Shaping a minibinder against a SnoaL-like protein

The starting design is a 63-residue minibinder: QPAYDASPEEQAWATRFIEQMNRWFRRNKREGRATPVSTKAHKFMTRFLVDTFLGEAGEGLLQ

Its target is a bacterial SnoaL-like domain-containing protein: MSRPEPLARWHAIAESRDPAGLAGLLAEDVTFRSPAVHTPQEGRDLTTAYLSAAIVVLGPTLTYVREWYDASSAVLEFRAELDGLSVHGIDMLTWGADGRLTDFTVMVRPFTGLQKLIELMAAELFGQ

Folding the sequences together gives this model.
Amino acid sequence: MSRPEPLARWHAIAESRDPAGLAGLLAEDVTFRSPAVHTPQEGRDLTTAYLSAAIVVLGPTLTYVREWYDASSAVLEFRAELDGLSVHGIDMLTWGADGRLTDFTVMVRPFTGLQKLIELMAAELFGQ
Amino acid sequence: QPAYDASPEEQAWATRFIEQMNRWFRRNKREGRATPVSTKAHKFMTRFLVDTFLGEAGEGLLQ
């Protein structure tokens, strides 16, 4: 069974580390759920900013290790390393009938890896 | 008050990190690079750190 088209598009963006296709993959009203901040982040512009930063921060060391999917959703397990600290997590994707993502939820362990991820995300979003 | 029983070391980390984010935000605003998206992200991230690690003692760090 081949991957659903939206999942394949996400993989292509992540593998290339080029966020240029993100806005086209996201629904206008997409919800992003970060591994740190409790409040869901709403909308394509904010989600693009977070995912673009995540591609920069995680991309150099990120590998996807397992995935599960159906016609409208996927869970992708990943590992990464940030400044020598382990990051292990999942990306949970949901898409609508038009193939655009409506939910992108990230969960991360362990806490020391999450702390480093938060630091590097903030540096990417605000420190440039 | 904090949602997490943070050690003194974790509280110090959160304080220093919020202070760094506030410095970036003030610089970016002064230089005309603050956007509605970056302003929302800063607000959410700093609120998260205060609520999780510092509680009431950290309220003075919010912009």

All structures and binding outcomes here are computational estimates, and none has been measured.

Two binder helices form the interface. The first lays Trp13, Phe17, Met21 and Trp24 along the target's C-terminal helix, while binder Arg27 and Asn28 hydrogen-bond to the backbone at its end. On the second, Val37, Ala41, Phe44 and Phe48 reach a neighbouring surface that includes target Ala36, Gln41, Leu46 and Tyr50. Both helices touch target Phe126. Each mutant is built on and compared with the working design, meaning the best so far.

1. After p.Trp24Met, predicted affinity for the target is lower. The tryptophan covers target Ala122, Ala123, Phe126 and Gly127, whereas the mutant cannot be placed reliably. A slender methionine probably cannot stand in for that broad ring.

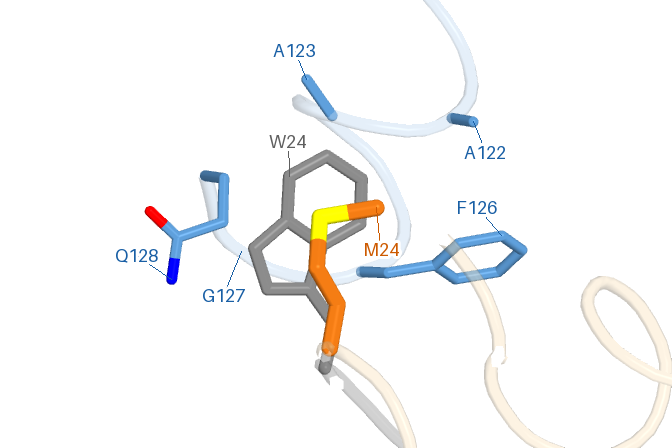
Replacement p.Trp24Met by target Ala122, Ala123 and Phe126, with the old side chain gray, the new one orange and target residues blue. Dashes in these pictures mark polar contacts in a single prediction; some don't hold up in repeat predictions, and the text doesn't count them.

2. For p.Met21Tyr with p.Arg27Ser, the prediction is that binding goes down. Binder Met21 rests against target Ala122 and Phe126, and Arg27 hydrogen-bonds to the target backbone from Phe126 to Gln128. No dependable pose emerges. Tyrosine may be too bulky or serine too short, but their effects cannot be separated.

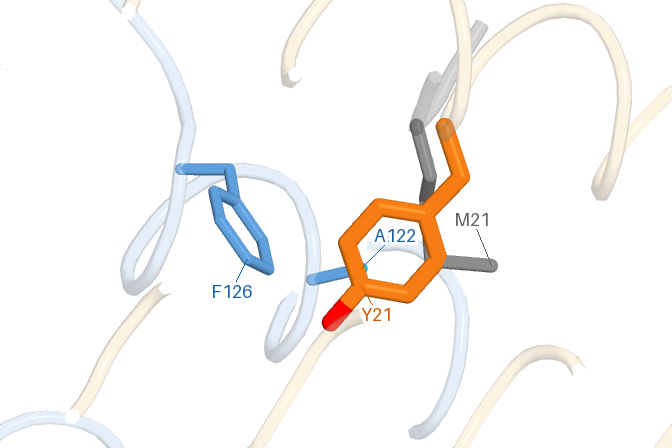
Replacement p.Met21Tyr beside target Ala122 and Phe126.

3. Together, p.Val37Ala and p.Phe53His are expected to make the design bind worse. The valine touches target Asp45 and Leu46, and the phenylalanine meets target Phe111. The mutant's placement is uncertain, though either replacement could remove useful nonpolar surface from the second helix.

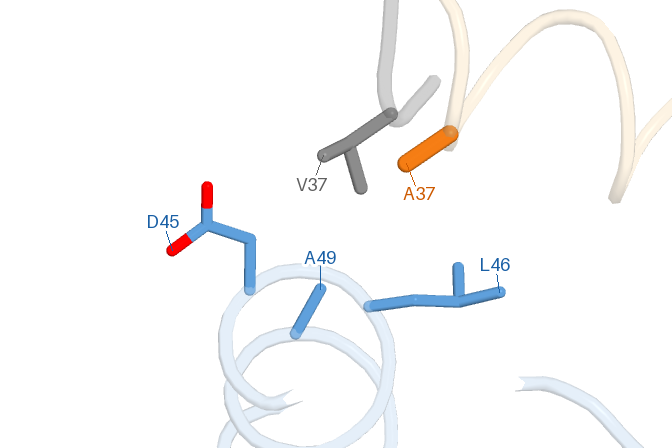
Replacement p.Val37Ala beside target Asp45, Leu46 and Ala49.

4. Relative to the working design, p.Ala41Gly gives a poorer predicted binder. Alanine's methyl group touches target Tyr50 and Phe126, and without it the model finds no convincing arrangement. Glycine plausibly leaves a gap and loosens the helix.

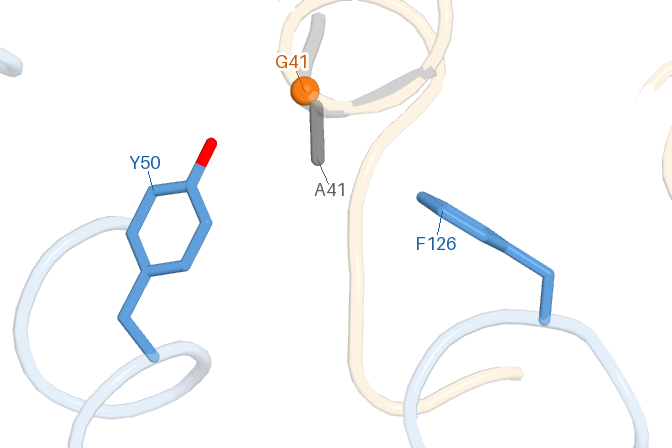
Replacement p.Ala41Gly, laid onto the earlier design's pose, with target Tyr50 and Phe126.

5. The p.Ala41Ile mutant's computed affinity rises far above that of the working design. Isoleucine keeps target Tyr50 and Phe126 and also reaches Leu46 and Leu125, although binder Met21 loses touch with Phe126. The order glycine, alanine, isoleucine suggests a hydrophobic pocket that small residues underfill. Ile41 is carried forward.

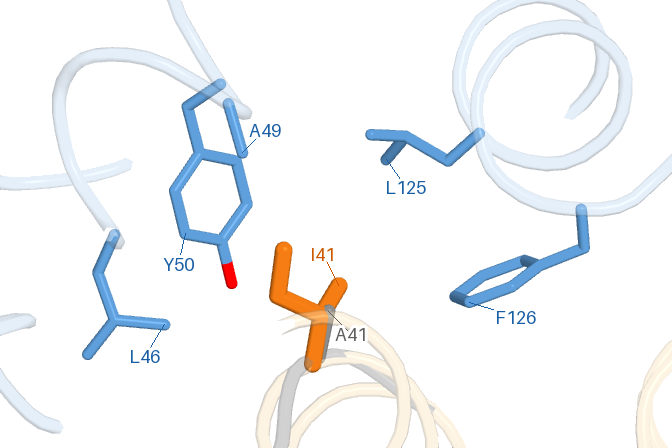
Replacement p.Ala41Ile among target Leu46, Tyr50, Leu125 and Phe126.

6. After p.Phe17Arg, p.Trp24Ser and p.Asn28Pro, modelled affinity is much lower. The aromatic residues line the target helix from Ile118 onward, and the asparagine bonds to the backbone of target Phe126. With no trustworthy pose, we can only suspect some mix of lost packing, a poorly placed charge and proline's disruption of the first helix.

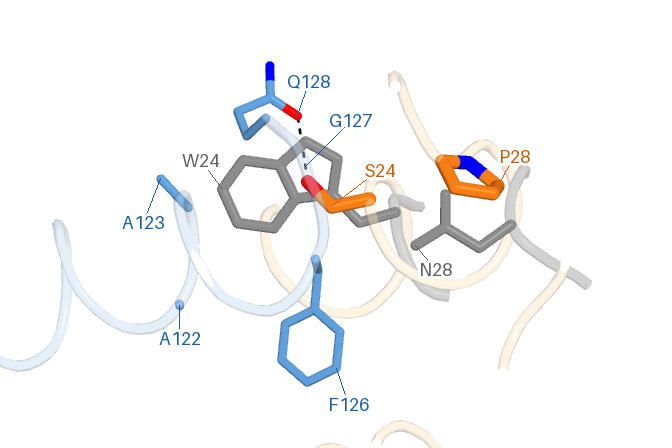
Replacements p.Trp24Ser and p.Asn28Pro near target Ala122, Phe126 and Gly127.

7. For p.Arg27Pro, p.Phe44Met and p.Phe53Asn, predicted binding is sharply down. The original residues engage, respectively, the target's terminal backbone, its Val37, Thr39 and Gln41, and its Phe111. The new contacts cannot be read with confidence. Proline within a helix is a natural suspect, but it is not tested alone.

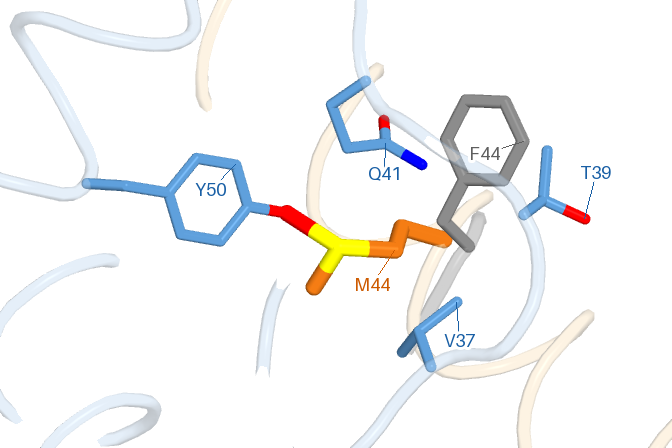
Replacement p.Phe44Met near target Val37, Thr39 and Gln41.

8. The replacement p.Ser38Gln is predicted to make the design bind better. On the second helix, serine only grazes target Phe126. Glutamine lies against that residue and hydrogen-bonds to the backbone of target Leu125, so its longer reach probably helps. Gln38 joins the working design.

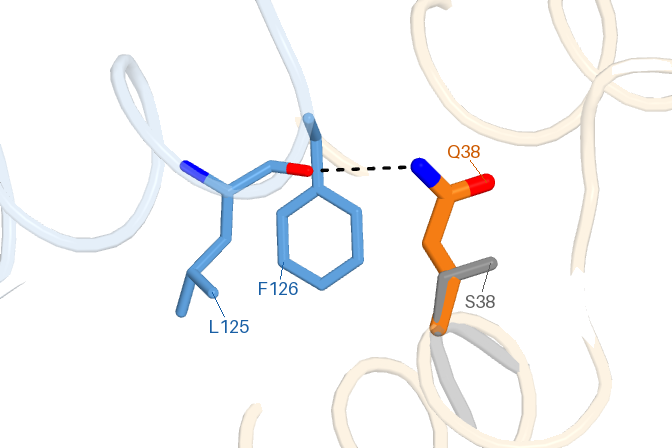
Replacement p.Ser38Gln beside target Leu125 and Phe126.

9. Relative to the working design, p.Val37Asn with p.Phe48Trp gives a roughly equivalent predicted binder. Asparagine bonds to the backbone of target Asp45 and touches Leu46 and Ala49. Tryptophan keeps phenylalanine's contacts with target Ala36, Val37 and Ile118 and bonds to the Ala36 backbone, while binder Lys40 loses target Leu46. The new hydrogen bonds may only repay the cost of shedding water. Neither replacement is kept.

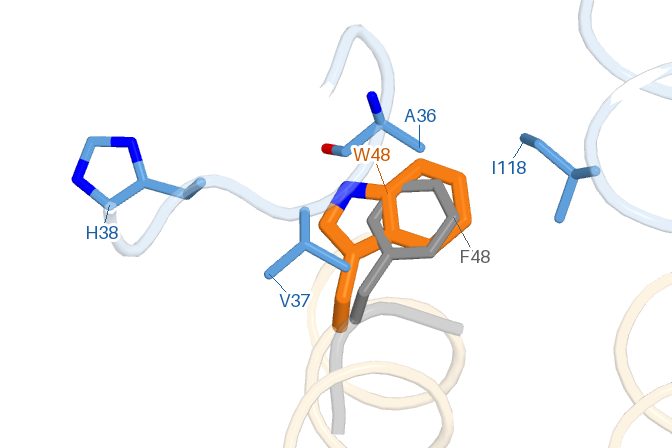
Replacement p.Phe48Trp near target Ala36, Val37 and Ile118.

10. The p.Met21Phe mutant's computed affinity sinks far below that of the working design. The ring retains target Ala122 and adds Phe126. Binder Phe25 and Met45 gain target Phe126 and Val37 respectively, while binder Lys40 loses Leu46. These contacts do not explain so large a drop, though a rigid ring may fit less comfortably than flexible methionine.

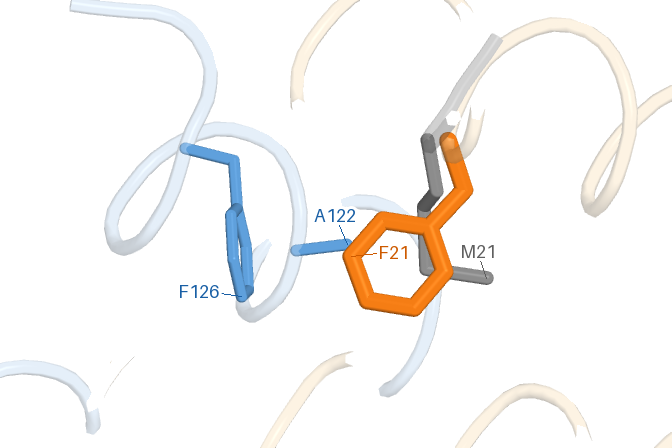
Replacement p.Met21Phe beside target Ala122 and Phe126.

11. After p.Glu10Phe, predicted affinity is lower. Early in the first helix, glutamate scarcely reaches target Phe111, whereas phenylalanine sits against both Phe111 and Gln115. Again there is added contact without benefit, and the cause is unclear.

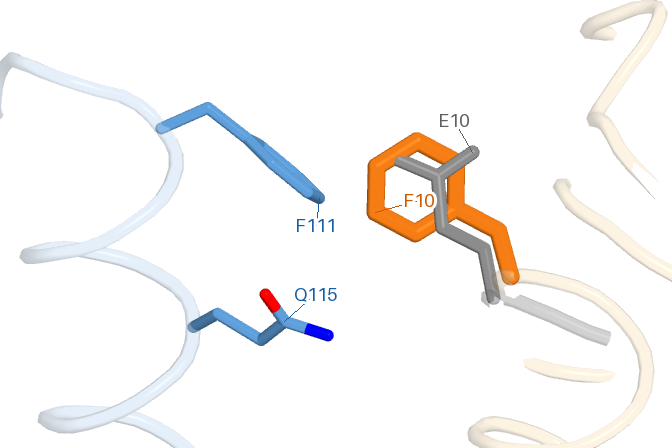
Replacement p.Glu10Phe beside target Phe111 and Gln115.

12. For p.Tyr4Asn, p.Arg27Tyr and p.Phe44Ile, modelled binding is down. Binder position 4 lies in a loop and makes no lasting target contact either way. Tyr27 leans on target Gln128 but lacks arginine's bonds to the Phe126 and Gly127 backbone, while Ile44 keeps target Val37 and Gln41 and loses Thr39. The missing hydrogen bonds are one plausible cause.

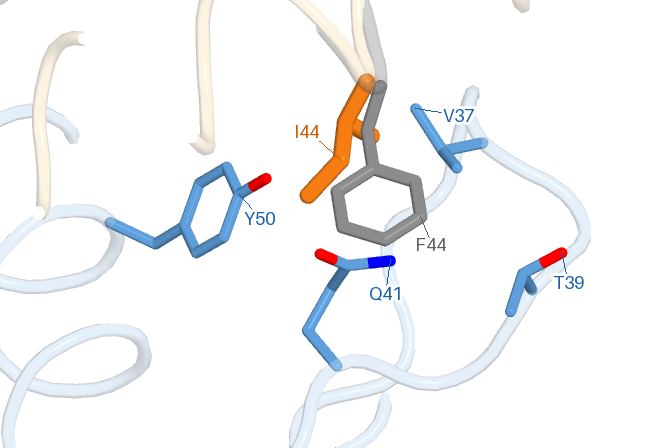
Replacement p.Phe44Ile near target Val37, Thr39 and Gln41.

13. Together, p.Phe17Met and p.Gln38Ile are expected to make the design bind far better. Methionine keeps target Ile118 and Glu119 but leaves Ala122. Isoleucine trades the backbone hydrogen bond to target Leu125 for packing against it and still touches Phe126, which binder Met45 now meets too. A closer nonpolar fit may be responsible, but the credit belongs to the pair, and both are carried forward.

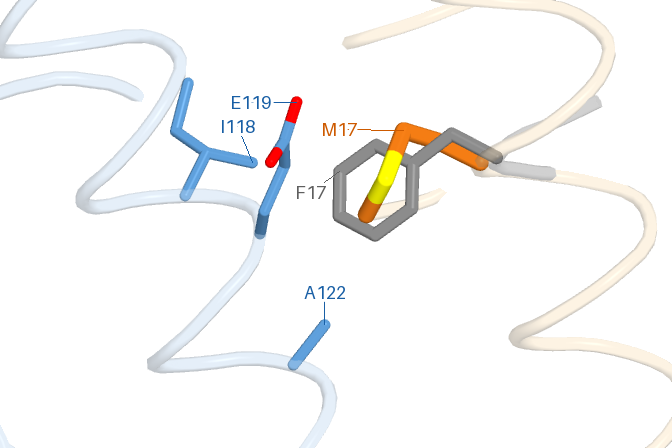
Replacement p.Phe17Met beside target Ile118, Glu119 and Ala122.

14. Relative to the working design, p.Ile41Leu gives a poorer predicted binder. Both isomers touch target Leu46, Tyr50, Leu125 and Phe126, but with leucine, binder Ile38 loses Leu125. The site apparently cares where a side chain branches as well as how large it is.

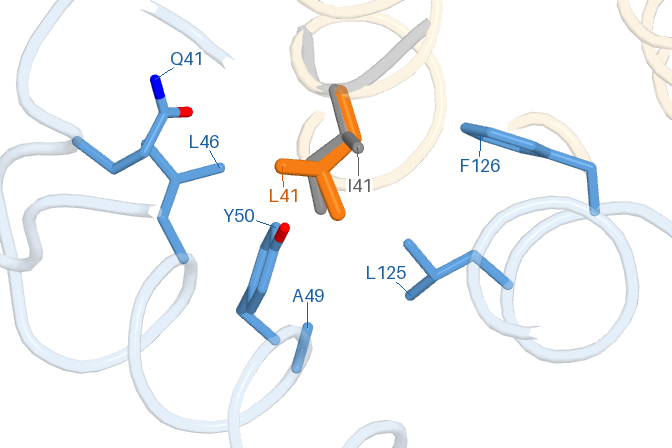
Replacement p.Ile41Leu among target Leu46, Tyr50, Leu125 and Phe126.

15. With p.Met17Leu, p.Asn28Leu and p.Phe44Thr, computed affinity rises above that of the working design. Leu17 keeps target Glu119 but loses Ile118, and Leu28 lies against target Phe126 instead of bonding to its backbone. Thr44 touches target Val37 in place of Thr39 and Gln41, and binder Ile38 loses target Leu125. Extra nonpolar cover for Phe126 may outweigh the losses, although no replacement is isolated. All three are kept.

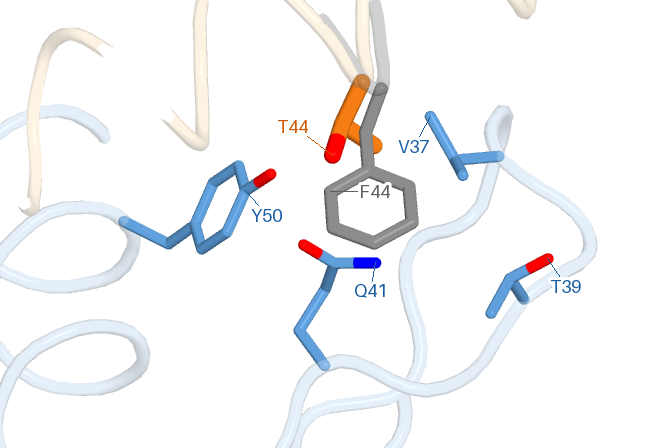
Replacement p.Phe44Thr near target Val37, Thr39 and Gln41.

16. After p.Glu10Ala and p.Trp13Ile, predicted affinity is lower. In the working design, Glu10 touches target Phe111, while Trp13 spans target Gln115, Ile118 and Glu119 and hydrogen-bonds to the last. Alanine makes no persistent contact, and isoleucine merely brushes Glu119. The smaller pair probably leaves this end of the helix poorly anchored.

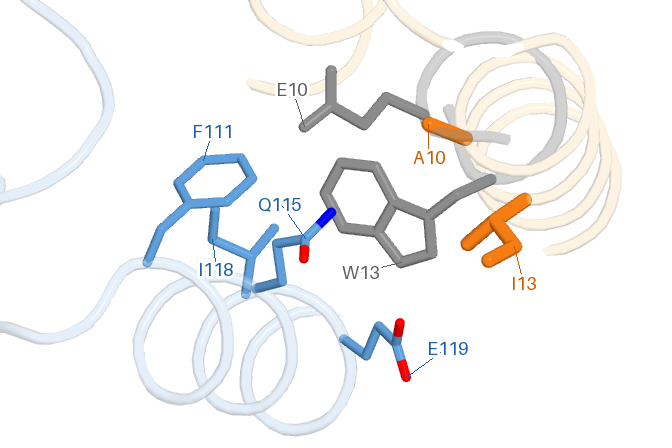
Replacements p.Trp13Ile and p.Glu10Ala near target Phe111, Gln115, Ile118 and Glu119.

The best design overall is mutant 15: QPAYDASPEEQAWATRLIEQMNRWFRRLKREGRATPVITKIHKTMTRFLVDTFLGEAGEGLLQ

It differs from the start by p.Phe17Leu, p.Asn28Leu, p.Ser38Ile, p.Ala41Ile and p.Phe44Thr. Its predicted binding is far better, and its interface is modelled with confidence.

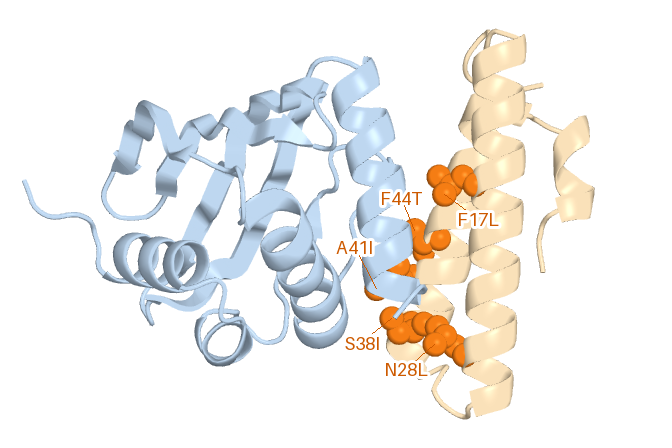
The whole final complex, with the target pale blue, the binder pale orange and side chains that differ from the start as orange spheres.

What does this target want from a binder? The predictions favor a well-fitted nonpolar surround for target Phe126. The clearest evidence is at binder position 41, where isoleucine reaches from target Leu46 and Tyr50 to Leu125 and Phe126 and outperforms both alanine and leucine. Single replacements also support tryptophan at binder position 24, methionine at 21, glutamate over phenylalanine at 10, and more reach than serine offers at 38. Combined replacements lend less direct support to binder Ile38, Leu17, Leu28 and Thr44, and to keeping Phe53 and the hydrogen-bonding Trp13 and Arg27.

The predictions disfavor glycine at binder position 41, aromatic rings at 21, smaller substitutes for Trp24 and, less certainly, proline in the first helix. They seem to reward the shape of a side chain more than the mere addition of contacts or hydrogen bonds.